Reading an antibody interface on protocadherin alpha-9, one mutation at a time

The target is a cadherin domain of human protocadherin alpha-9, a cell-surface adhesion protein.

Target sequence: QLHYSVPEEAEHGTFVGRIAQDLGLELAELVPRLFQLDSKGRGDLLEVNLQNGILFVNSRIDREELCGRSAECSIHLEVIVDRPLQVFHVDVEVKDINDNPPVF

Starting antibody, heavy and light variable domains: VH: EVQLVESGGGLVQPGGSLRLSCAASGFTLSDRHIHWVRQAPGKGLEWVAYIFASTGYTSYADSVKGRFTISADTSKNTAYLQMNSLRAEDTAVYYCARAKRPRMGSFGYWGQGTLVTVSS VL: DIQMTQSPSSLSASVGDRVTITCRASQSNGYRAAWYQQKPGKAPKLLIYSDDTLQSGVPSRFSGSRSGTDFTLTISSLQPEDFATYYCQQPSGSTFTFGQGTKVEIK

A model of the two together, with the target as the first chain:
């Protein structure tokens, strides 16, 4: 299972990962194998560029809206390709950038 | 404001040829799949073909392989369907459509269609 | 390639009825299904994608679900504007397959 992370207020176009390369998929096979990325109801947040195999932020991430006050915030993705059929699971952790200094 | 506008439909005799156009606006054609979907009178939807313009990759339904050619001109933001050796069963409204996501799957955008009638 | 078999092919219903349309894929392929509504003389309109996700602007009375190779569209309380033909659709390999359609008519 593949893991990435992204800051909570990442802007459109922010690099997340080389998802095709990291899954062992050649760029030339993505379109013929009908590469599909499903973000389980959050399809607007993350996107893939089929020309270069890069996963990127498509819409500004609002961690509070997505996960509320939960300590753990991840977006679960499924990648589907055919010929042969393969399903991959990818987690993208959304990191909290509003750190409080430690109390000493 | 994504729009797809088909043109080029008409009456043609069996064995004839016709070229359909799908003019796109509100997005760059080269980073999307463009599909053709047809619907014969009183019948259901039938997927015909797609192109991914940046690589030139194409795929066709078996019913049209060898007779139809999909292409794209990125400088005009337009896709085309060249239809050769037309048959009566090719009579349909032809829609161009774009998948909802850059990847393939669901068709969130459709043109209004152009009618092709193949009749002697 | 996958066949998508819709049932029923037509149905008659009254305003306020709960309507269920089923689409069965001939084999599992892992891809998600979509549902479309089409009214006479109009292009199809996307209702549901990714099996169960409502397209923006679609009323909440529409819902989708999946159980194995069975995909279901439900209209919880049929409205006058819902009389139309409905299609399921799924990608398979390098092609796309629609169900044959389900016509929903006034009883």
């Amino acid at each position: 299972q593949l893991h990435y992370s992204v800051p909570e207020e990442a802007e459109h176009g922010t690099f997340v990962g080389r998802i095709a390369q990291d899954l062992g998929l050649e760029l030339a096979e993505l379109v013929p194998r009908l590469f599909q990325l499903d973000s389980k109801g959050r399809g607007d947040l993350l996107e893939v560029n089929l020309q270069n195999g890069i996963l990127f932020v498509n819409s500004r991430i609002d961690r509070e809206e997505l996960c509320g006050r939960s300590a753990e915030c991840s977006i679960h993705l499924e990648v589907i390709v055919d010929r042969p059929l393969q399903v991959f699971h990818v987690d993208v952790e959304v990191k909290d950038i509003n750190d409080n200094p430690p109390v000493f | 404001e994504v729009q797809l506008v088909e043109s080029g439909g008409g009456l043609v005799q069996p064995g004839g040829s016709l070229r359909l156009s799908c003019a796109a606006s509100g997005f760059t054609l080269s980073d999307r799949h463009i599909h053709w979907v047809r619907q014969a009178p009183g019948k259901g939807l039938e997927w015909v073909a797609y192109i991914f313009a940046s690589t030139g990759y194409t795929s066709y339904a078996d019913s049209v392989k060898g007779r139809f050619t999909i292409s794209a001109d990125t400088s005009k933001n337009t896709a085309y369907l060249q239809m050769n050796s037309l048959r009566a069963e090719d009579t349909a409204v032809y829609y161009c459509a774009r998948a909802k996501r850059p990847r393939m799957g669901s068709f969130g955008y459709w043109g209004q269609g152009t009618l092709v009638t193949v009749s002697s | 390639d996958i066949q998508m078999t819709q049932s029923p092919s037509s149905l008659s219903a009254s305003v306020g009825d709960r309507v269920t349309i089923t689409c069965r894929a001939s084999q599992s392929n892992g891809y998600r299904a979509a549902w479309y509504q089409q009214k006479p003389g109009k292009a199809p309109k996307l209702l549901i994608y990714s099996d169960d996700t409502l397209q923006s602007g679609v009323p909440s009375r529409f819902s989708g679900s999946r159980s194995g190779t069975d995909f279901t569209l439900t209209i919880s309380s049929l409205q006058p504007e819902d009389f139309a033909t409905y299609y399921c659709q799924q990608p398979s390999g390098s092609t796309f397959t629609f169900g044959q359609g389900t016509k929903v008519e006034i009883k």

Every structure and every effect on binding described here is the output of a computer model, and none has been measured at the bench. Residues are numbered sequentially along each chain.

The first mutant carries heavy-chain H33→Y, in CDR-H1. The histidine makes only slight contact with target residues V31 and L50. Carrying H33→Y, the binder is predicted to be improved in binding relative to the reference, meaning the best design so far. The new tyrosine side chain hydrogen-bonds to the backbone of target V31 and packs against V31 and L34. A likely reason is that the larger aromatic ring covers more of this greasy patch while its hydroxyl satisfies a polar backbone group. This mutant becomes the reference.

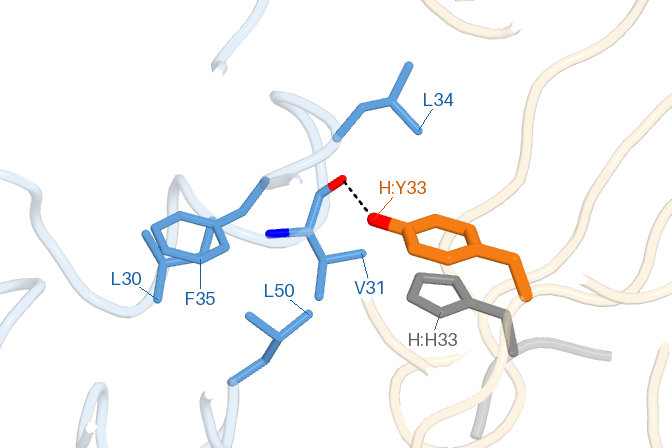
Heavy-chain H33→Y, with the old side chain in gray, the new one in orange, and target residues L30, V31, L34, F35 and L50 in blue. Only one of the repeated predictions is pictured each time, with dashes for its possible hydrogen bonds; the description keeps to bonds found in a majority of the models.

The second mutant has light-chain Y31→K, in CDR-L1. In the reference, this tyrosine hydrogen-bonds to target D82 and packs on D82 and L85. Should Y31→K be adopted, the target is expected to be held far more weakly. The model finds no reliable placement for the lysine, even with the acidic D82 nearby. Presumably a flexible charged chain cannot replace the flat contact surface of an aromatic ring. The reference stays as it was.

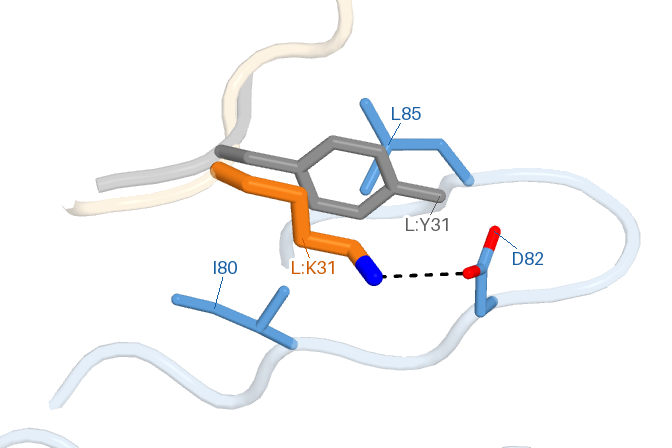
Light-chain Y31→K beside target residues I80, D82 and L85.

The third mutant combines heavy-chain F52→Y, in CDR-H2, with heavy-chain G105→T, in CDR-H3. F52 packs on target V31 and L50, while G105 has only a glancing contact with Q36. As far as binding the target goes, F52→Y + G105→T is predicted to be beneficial. Y52 packs on the same two residues as the phenylalanine did. T105 now packs on L34 and Q36 and hydrogen-bonds to Q36. The added side chain at 105 may well help, since glycine has none to offer, but the two mutations were not separated. The double mutant becomes the reference.

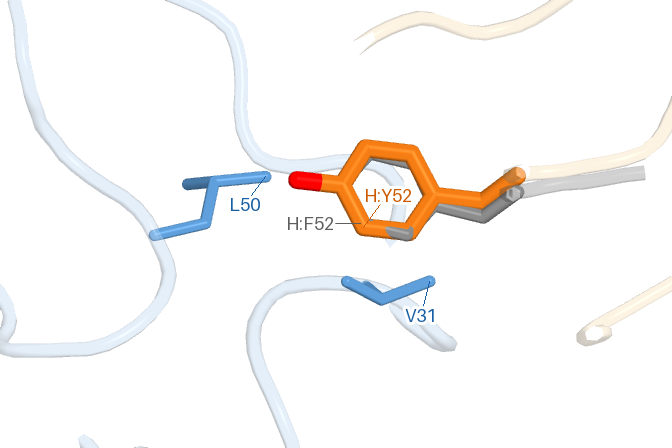
Heavy-chain F52→Y beside target residues V31 and L50.

Next comes heavy-chain R103→K, in CDR-H3. The arginine packs on target Q36, L37, E47 and L50, forms a salt bridge with E47, pairs backbone to backbone with L37, and reaches the backbone of V48 with its side chain. Carrying R103→K, the binder is predicted to be severely impaired in binding relative to the reference. The lysine still packs on Q36 and L50 and still hydrogen-bonds to the V48 backbone, but the salt bridge and all contact with L37 are gone. It seems that a positive charge alone is not enough here if the surrounding contacts are lost. The reference is unchanged.

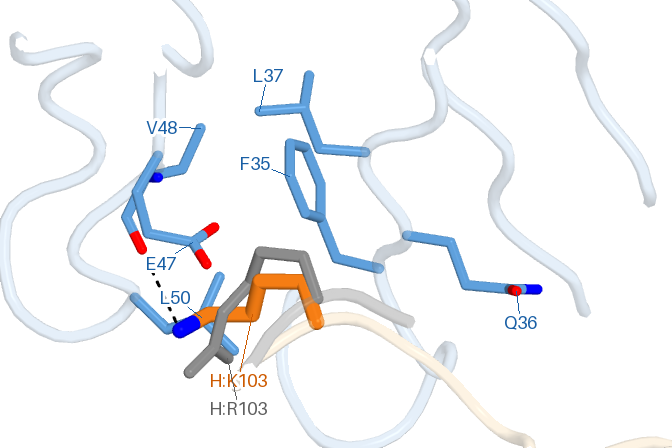
Heavy-chain R103→K beside target residues F35, Q36, L37, E47, V48 and L50.

The fifth mutant pairs heavy-chain Y57→K, in CDR-H2, with light-chain Y31→M. Y57 packs on target V31 and P32 and hydrogen-bonds to R83; light-chain Y31 has the D82 and L85 contacts already described. Should Y57→K + Y31→M be adopted, the model expects the target to be held much more weakly. Neither new side chain settles into a dependable position. One plausible factor is that a lysine at 57 places positive charge near the target's own R83, though the pair cannot show which mutation costs more. The reference stays.

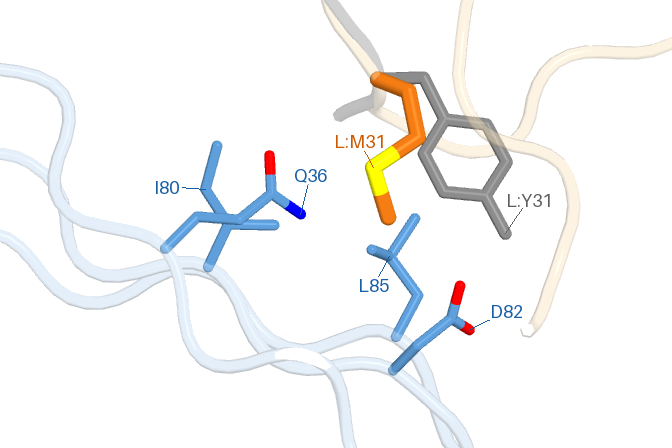
Light-chain Y31→M, laid onto the earlier design's pose, beside target residues Q36, I80, D82 and L85.

The sixth mutant returns to heavy-chain position 33 with Y33→E. The tyrosine there hydrogen-bonds to the V31 backbone and packs on V31 and L34. As far as binding the target goes, Y33→E is predicted to be strongly detrimental. The glutamate makes only a marginal contact with L50, and the hydrogen bond from heavy-chain Y57 to target R83 disappears as well. The probable reason is that a charged side chain is poorly suited to a patch built from leucine and valine. The reference does not change.

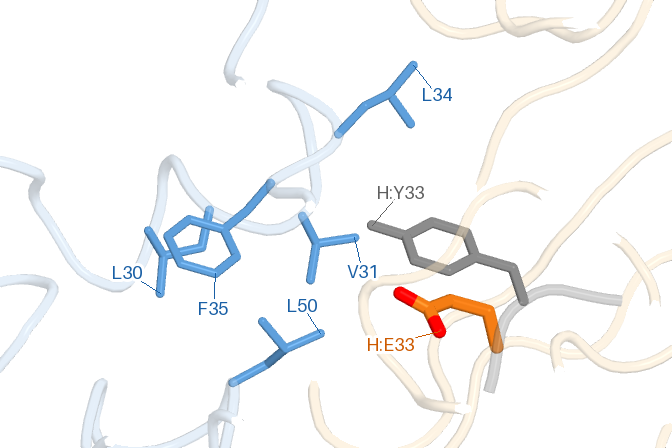
Heavy-chain Y33→E beside target residues L30, V31, L34, F35 and L50.

The seventh mutant joins heavy-chain R103→M with light-chain Y49→R, a framework position. R103 has the broad set of contacts described above, and Y49 only grazes target G41. Carrying R103→M + Y49→R, the binder is predicted to be essentially unchanged in binding relative to the reference. M103 loses the salt bridge but packs on F35, Q36, L37 and L50 and keeps the backbone pairing with L37. R49 gains a salt bridge with D38 and side-chain hydrogen bonds to the backbones of S39 and G41. Perhaps the new charge pair offsets the lost one, but the two mutations were only tried together. The reference is kept.

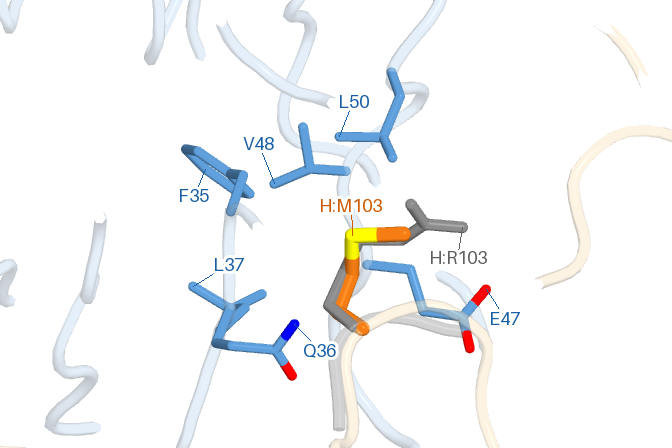
Heavy-chain R103→M beside target residues F35, Q36, L37, E47, V48 and L50.

The eighth mutant carries heavy-chain Y33→S + Y57→I. Y33 contacts V31 and L34, and Y57 contacts V31, P32 and R83. Should both be adopted, the target is predicted to be held far more weakly. I57 still packs on V31 and P32 but loses the hydrogen bond to R83, while S33 has no stable contact with the target at all. Serine is probably too small to fill the space of a tyrosine, though the combination leaves the blame unproven. The reference stays put.

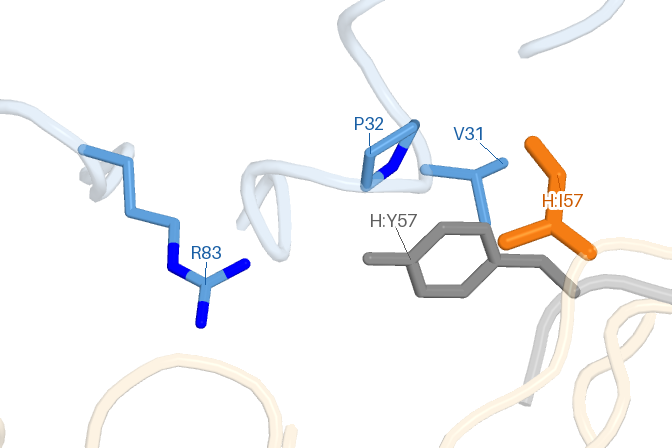
Heavy-chain Y57→I beside target residues V31, P32 and R83.

The ninth mutant has light-chain S94→I, in CDR-L3, where the serine hydrogen-bonds to target R83. As far as binding the target goes, S94→I is predicted to be neutral. The isoleucine packs against R83 instead of hydrogen-bonding to it. One kind of modest contact may simply have been traded for another. The reference remains.

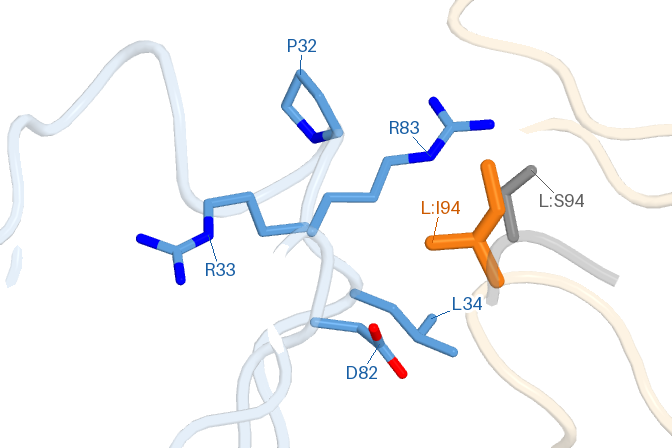
Light-chain S94→I beside target residues P32, R33, L34, D82 and R83.

The tenth mutant has light-chain R32→Y, in CDR-L1. The arginine forms salt bridges with target D38 and E78, although it also sits near the like-charged K40. Carrying R32→Y, the binder is predicted to be impaired in binding relative to the reference. The tyrosine packs on D38 and K40 and hydrogen-bonds to E78. A neutral side chain cannot form salt bridges with the two acids, which probably explains the loss. The reference is retained.

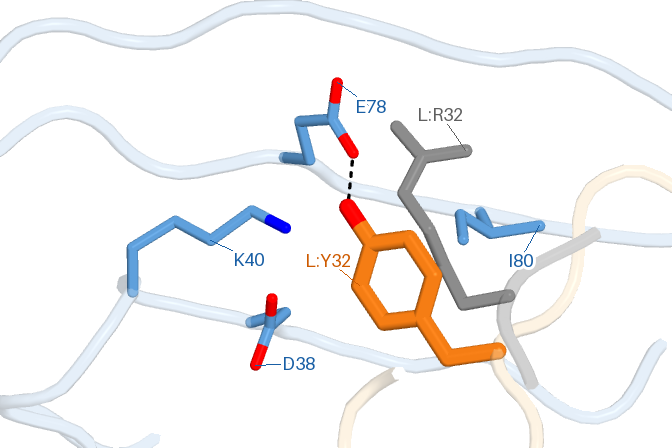
Light-chain R32→Y beside target residues D38, K40, E78 and I80.

The eleventh mutant has heavy-chain T55→Y, in CDR-H2, where the threonine makes only slight contact with target V31. Should T55→Y be adopted, the target is expected to be held about equally tightly. The tyrosine does pack on V31, but heavy-chain Y57 loses its hydrogen bond to R83. The gain and the loss may cancel. The reference is the same as before.

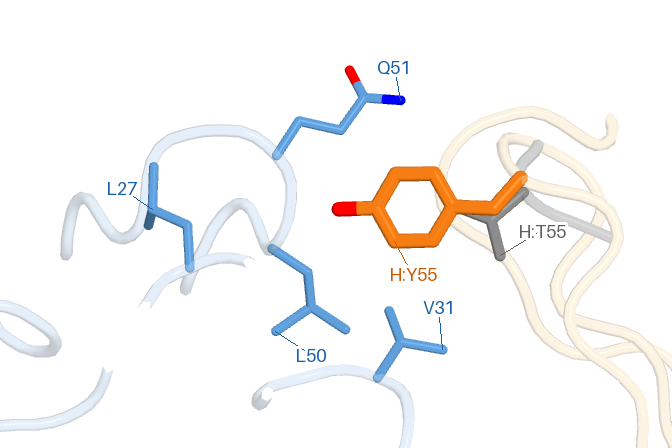
Heavy-chain T55→Y beside target residues L27, V31, L50 and Q51.

The twelfth mutant has heavy-chain Y33→F, which removes only the hydroxyl from the tyrosine that bonds to the V31 backbone and packs on V31 and L34. As far as binding the target goes, Y33→F is predicted to be detrimental. The phenylalanine packs on V31 and L50, without the hydrogen bond. The ring alone therefore appears insufficient, and the hydroxyl seems to matter too. The reference holds.

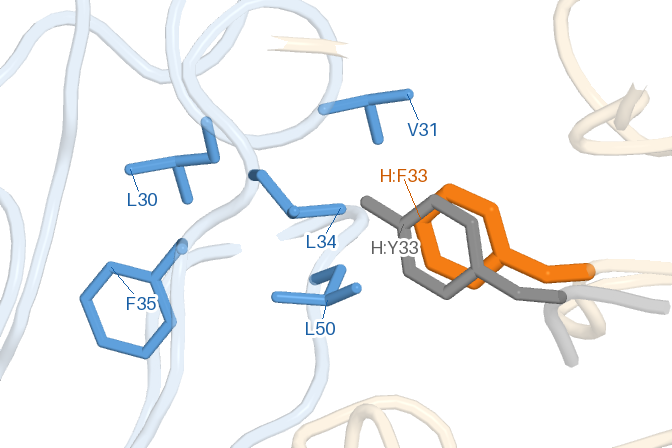
Heavy-chain Y33→F beside target residues L30, V31, L34, F35 and L50.

The thirteenth mutant has heavy-chain R101→Y, in CDR-H3, where the arginine packs on target G43 and D44. Carrying R101→Y, the binder is predicted to be about unchanged in binding relative to the reference. The tyrosine packs on the same two residues. Bulk at this loop may count for more than charge. The reference stays.

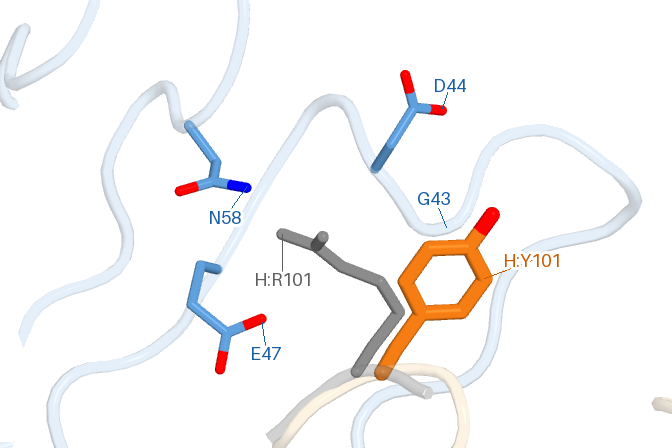
Heavy-chain R101→Y beside target residues G43, D44, E47 and N58.

The fourteenth mutant has heavy-chain Y33→N, again replacing the tyrosine that contacts V31 and L34. Should Y33→N be adopted, the target is predicted to be held far more weakly. The asparagine makes only a faint contact with L34, and light-chain Y31 loses its hydrogen bond to D82. A small polar side chain likely leaves the greasy patch uncovered. The reference is not replaced.

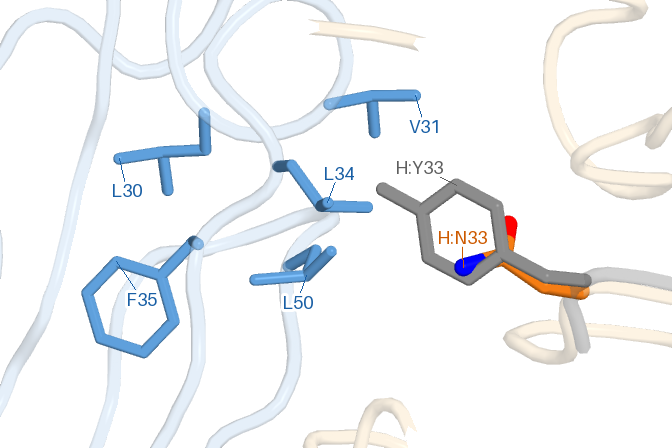
Heavy-chain Y33→N beside target residues L30, V31, L34, F35 and L50.

The fifteenth mutant carries heavy-chain T55→V + light-chain S94→N. T55 makes only slight contact with V31, and S94 hydrogen-bonds to R83. As far as binding the target goes, the pair is predicted to be neutral. V55 packs on V31, and N94 packs on R83 without the hydrogen bond. These are small changes at the interface, which fits a small net effect. The reference stays.

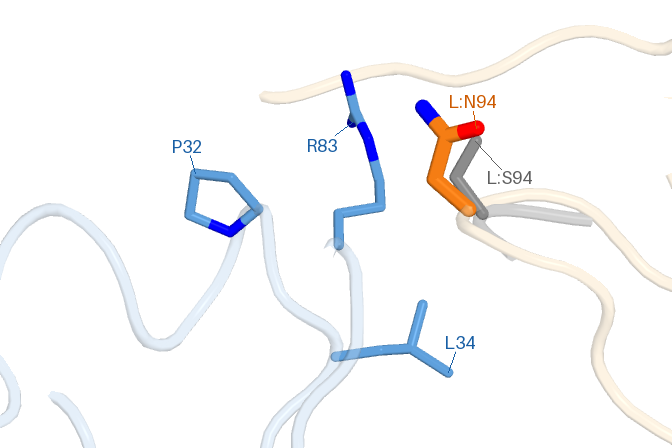
Light-chain S94→N beside target residues P32, L34 and R83.

The sixteenth mutant has heavy-chain T55→V alone, in place of the same threonine. Carrying T55→V, the binder is predicted to be improved in binding relative to the reference. V55 itself touches V31 as slightly as the threonine did, so its own contacts do not explain the gain. Elsewhere, heavy-chain D31 gains a hydrogen bond to target Q51 and heavy-chain Y50 packs on L34, while R103 loses its bond to the V48 backbone and T105 its packing on L34. This mutant becomes the reference.

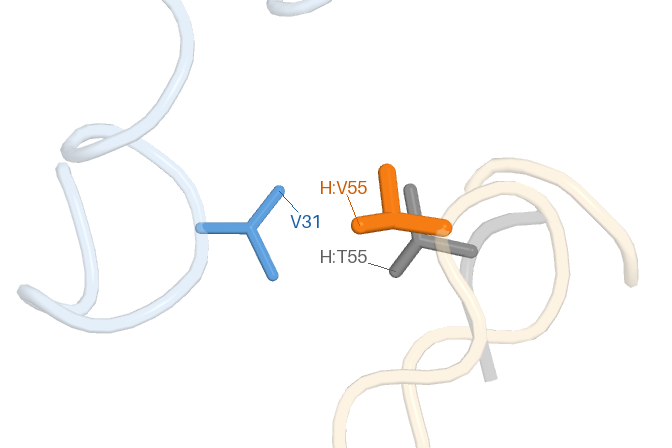
Heavy-chain T55→V beside target residue V31.

The seventeenth mutant has heavy-chain D31→Q, in CDR-H1, where the aspartate hydrogen-bonds to target Q51. Should D31→Q be adopted, the target is predicted to be held much more weakly. The glutamine packs on Q51 but does not hydrogen-bond to it. Nearby, R103 no longer packs on L50, nor T105 on Q36. Losing the aspartate's charge and hydrogen bond may disturb this edge of the interface, although the contacts only partly account for so large a drop. The reference stands.

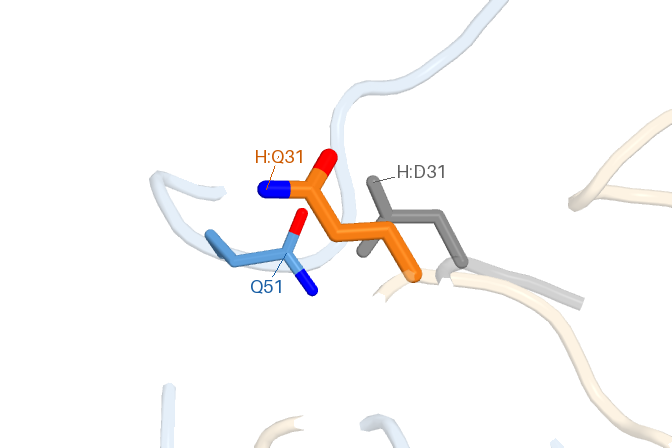
Heavy-chain D31→Q beside target residue Q51.

The overall best design is therefore the sixteenth mutant, which carries heavy-chain H33→Y, F52→Y, T55→V and G105→T. It is predicted to bind far better than the starting antibody.

Final design: VH: EVQLVESGGGLVQPGGSLRLSCAASGFTLSDRYIHWVRQAPGKGLEWVAYIYASVGYTSYADSVKGRFTISADTSKNTAYLQMNSLRAEDTAVYYCARAKRPRMTSFGYWGQGTLVTVSS VL: DIQMTQSPSSLSASVGDRVTITCRASQSNGYRAAWYQQKPGKAPKLLIYSDDTLQSGVPSRFSGSRSGTDFTLTISSLQPEDFATYYCQQPSGSTFTFGQGTKVEIK

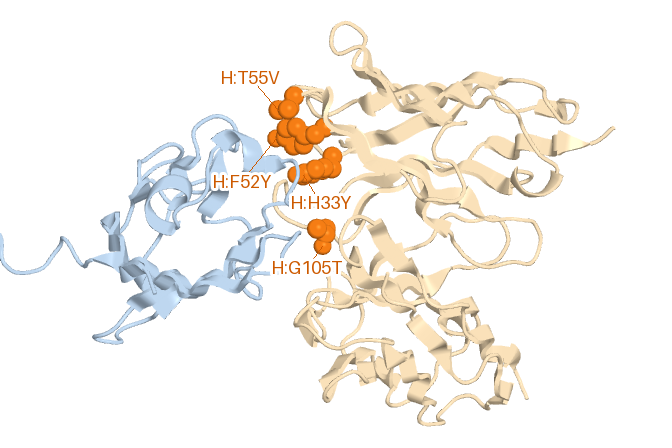
The whole final complex, with the target in pale blue, the binder in pale orange, and the side chains that differ from the start as orange spheres.

What, then, does this target want from a binder? The predictions favor a tyrosine at heavy-chain 33, against V31 and L34. Phenylalanine does worse there, and glutamate and asparagine much worse; serine also fails, though only in a pair. Both ring and hydroxyl seem to count. Light-chain 31, facing D82 and L85, likewise favors tyrosine: lysine is strongly disfavored, and methionine looks poor in a pair. Heavy-chain Y57, touching V31, P32 and R83, is best left alone, though its replacements were tried only alongside other mutations.

The target's acidic residues favor arginine. Light-chain R32 pairs with D38 and E78, and tyrosine is a weaker substitute. Heavy-chain R103 answers E47 while packing along L37; lysine is much worse, and methionine holds level only alongside light-chain Y49→R. Heavy-chain D31, beside Q51, should stay an aspartate rather than become glutamine.

Other positions are more forgiving. Heavy-chain 101 accepts arginine or tyrosine against G43 and D44, and light-chain 94 accepts serine or isoleucine near R83. At heavy-chain 55, valine is favored over threonine for reasons the contacts leave unclear, and tyrosine brings no gain. Tyrosine at heavy-chain 52 and threonine at 105 are favored as a pair. Above all, the predictions advise against putting small polar or acidic side chains on the V31 and L34 patch, and against assuming that one positively charged residue can stand in for another.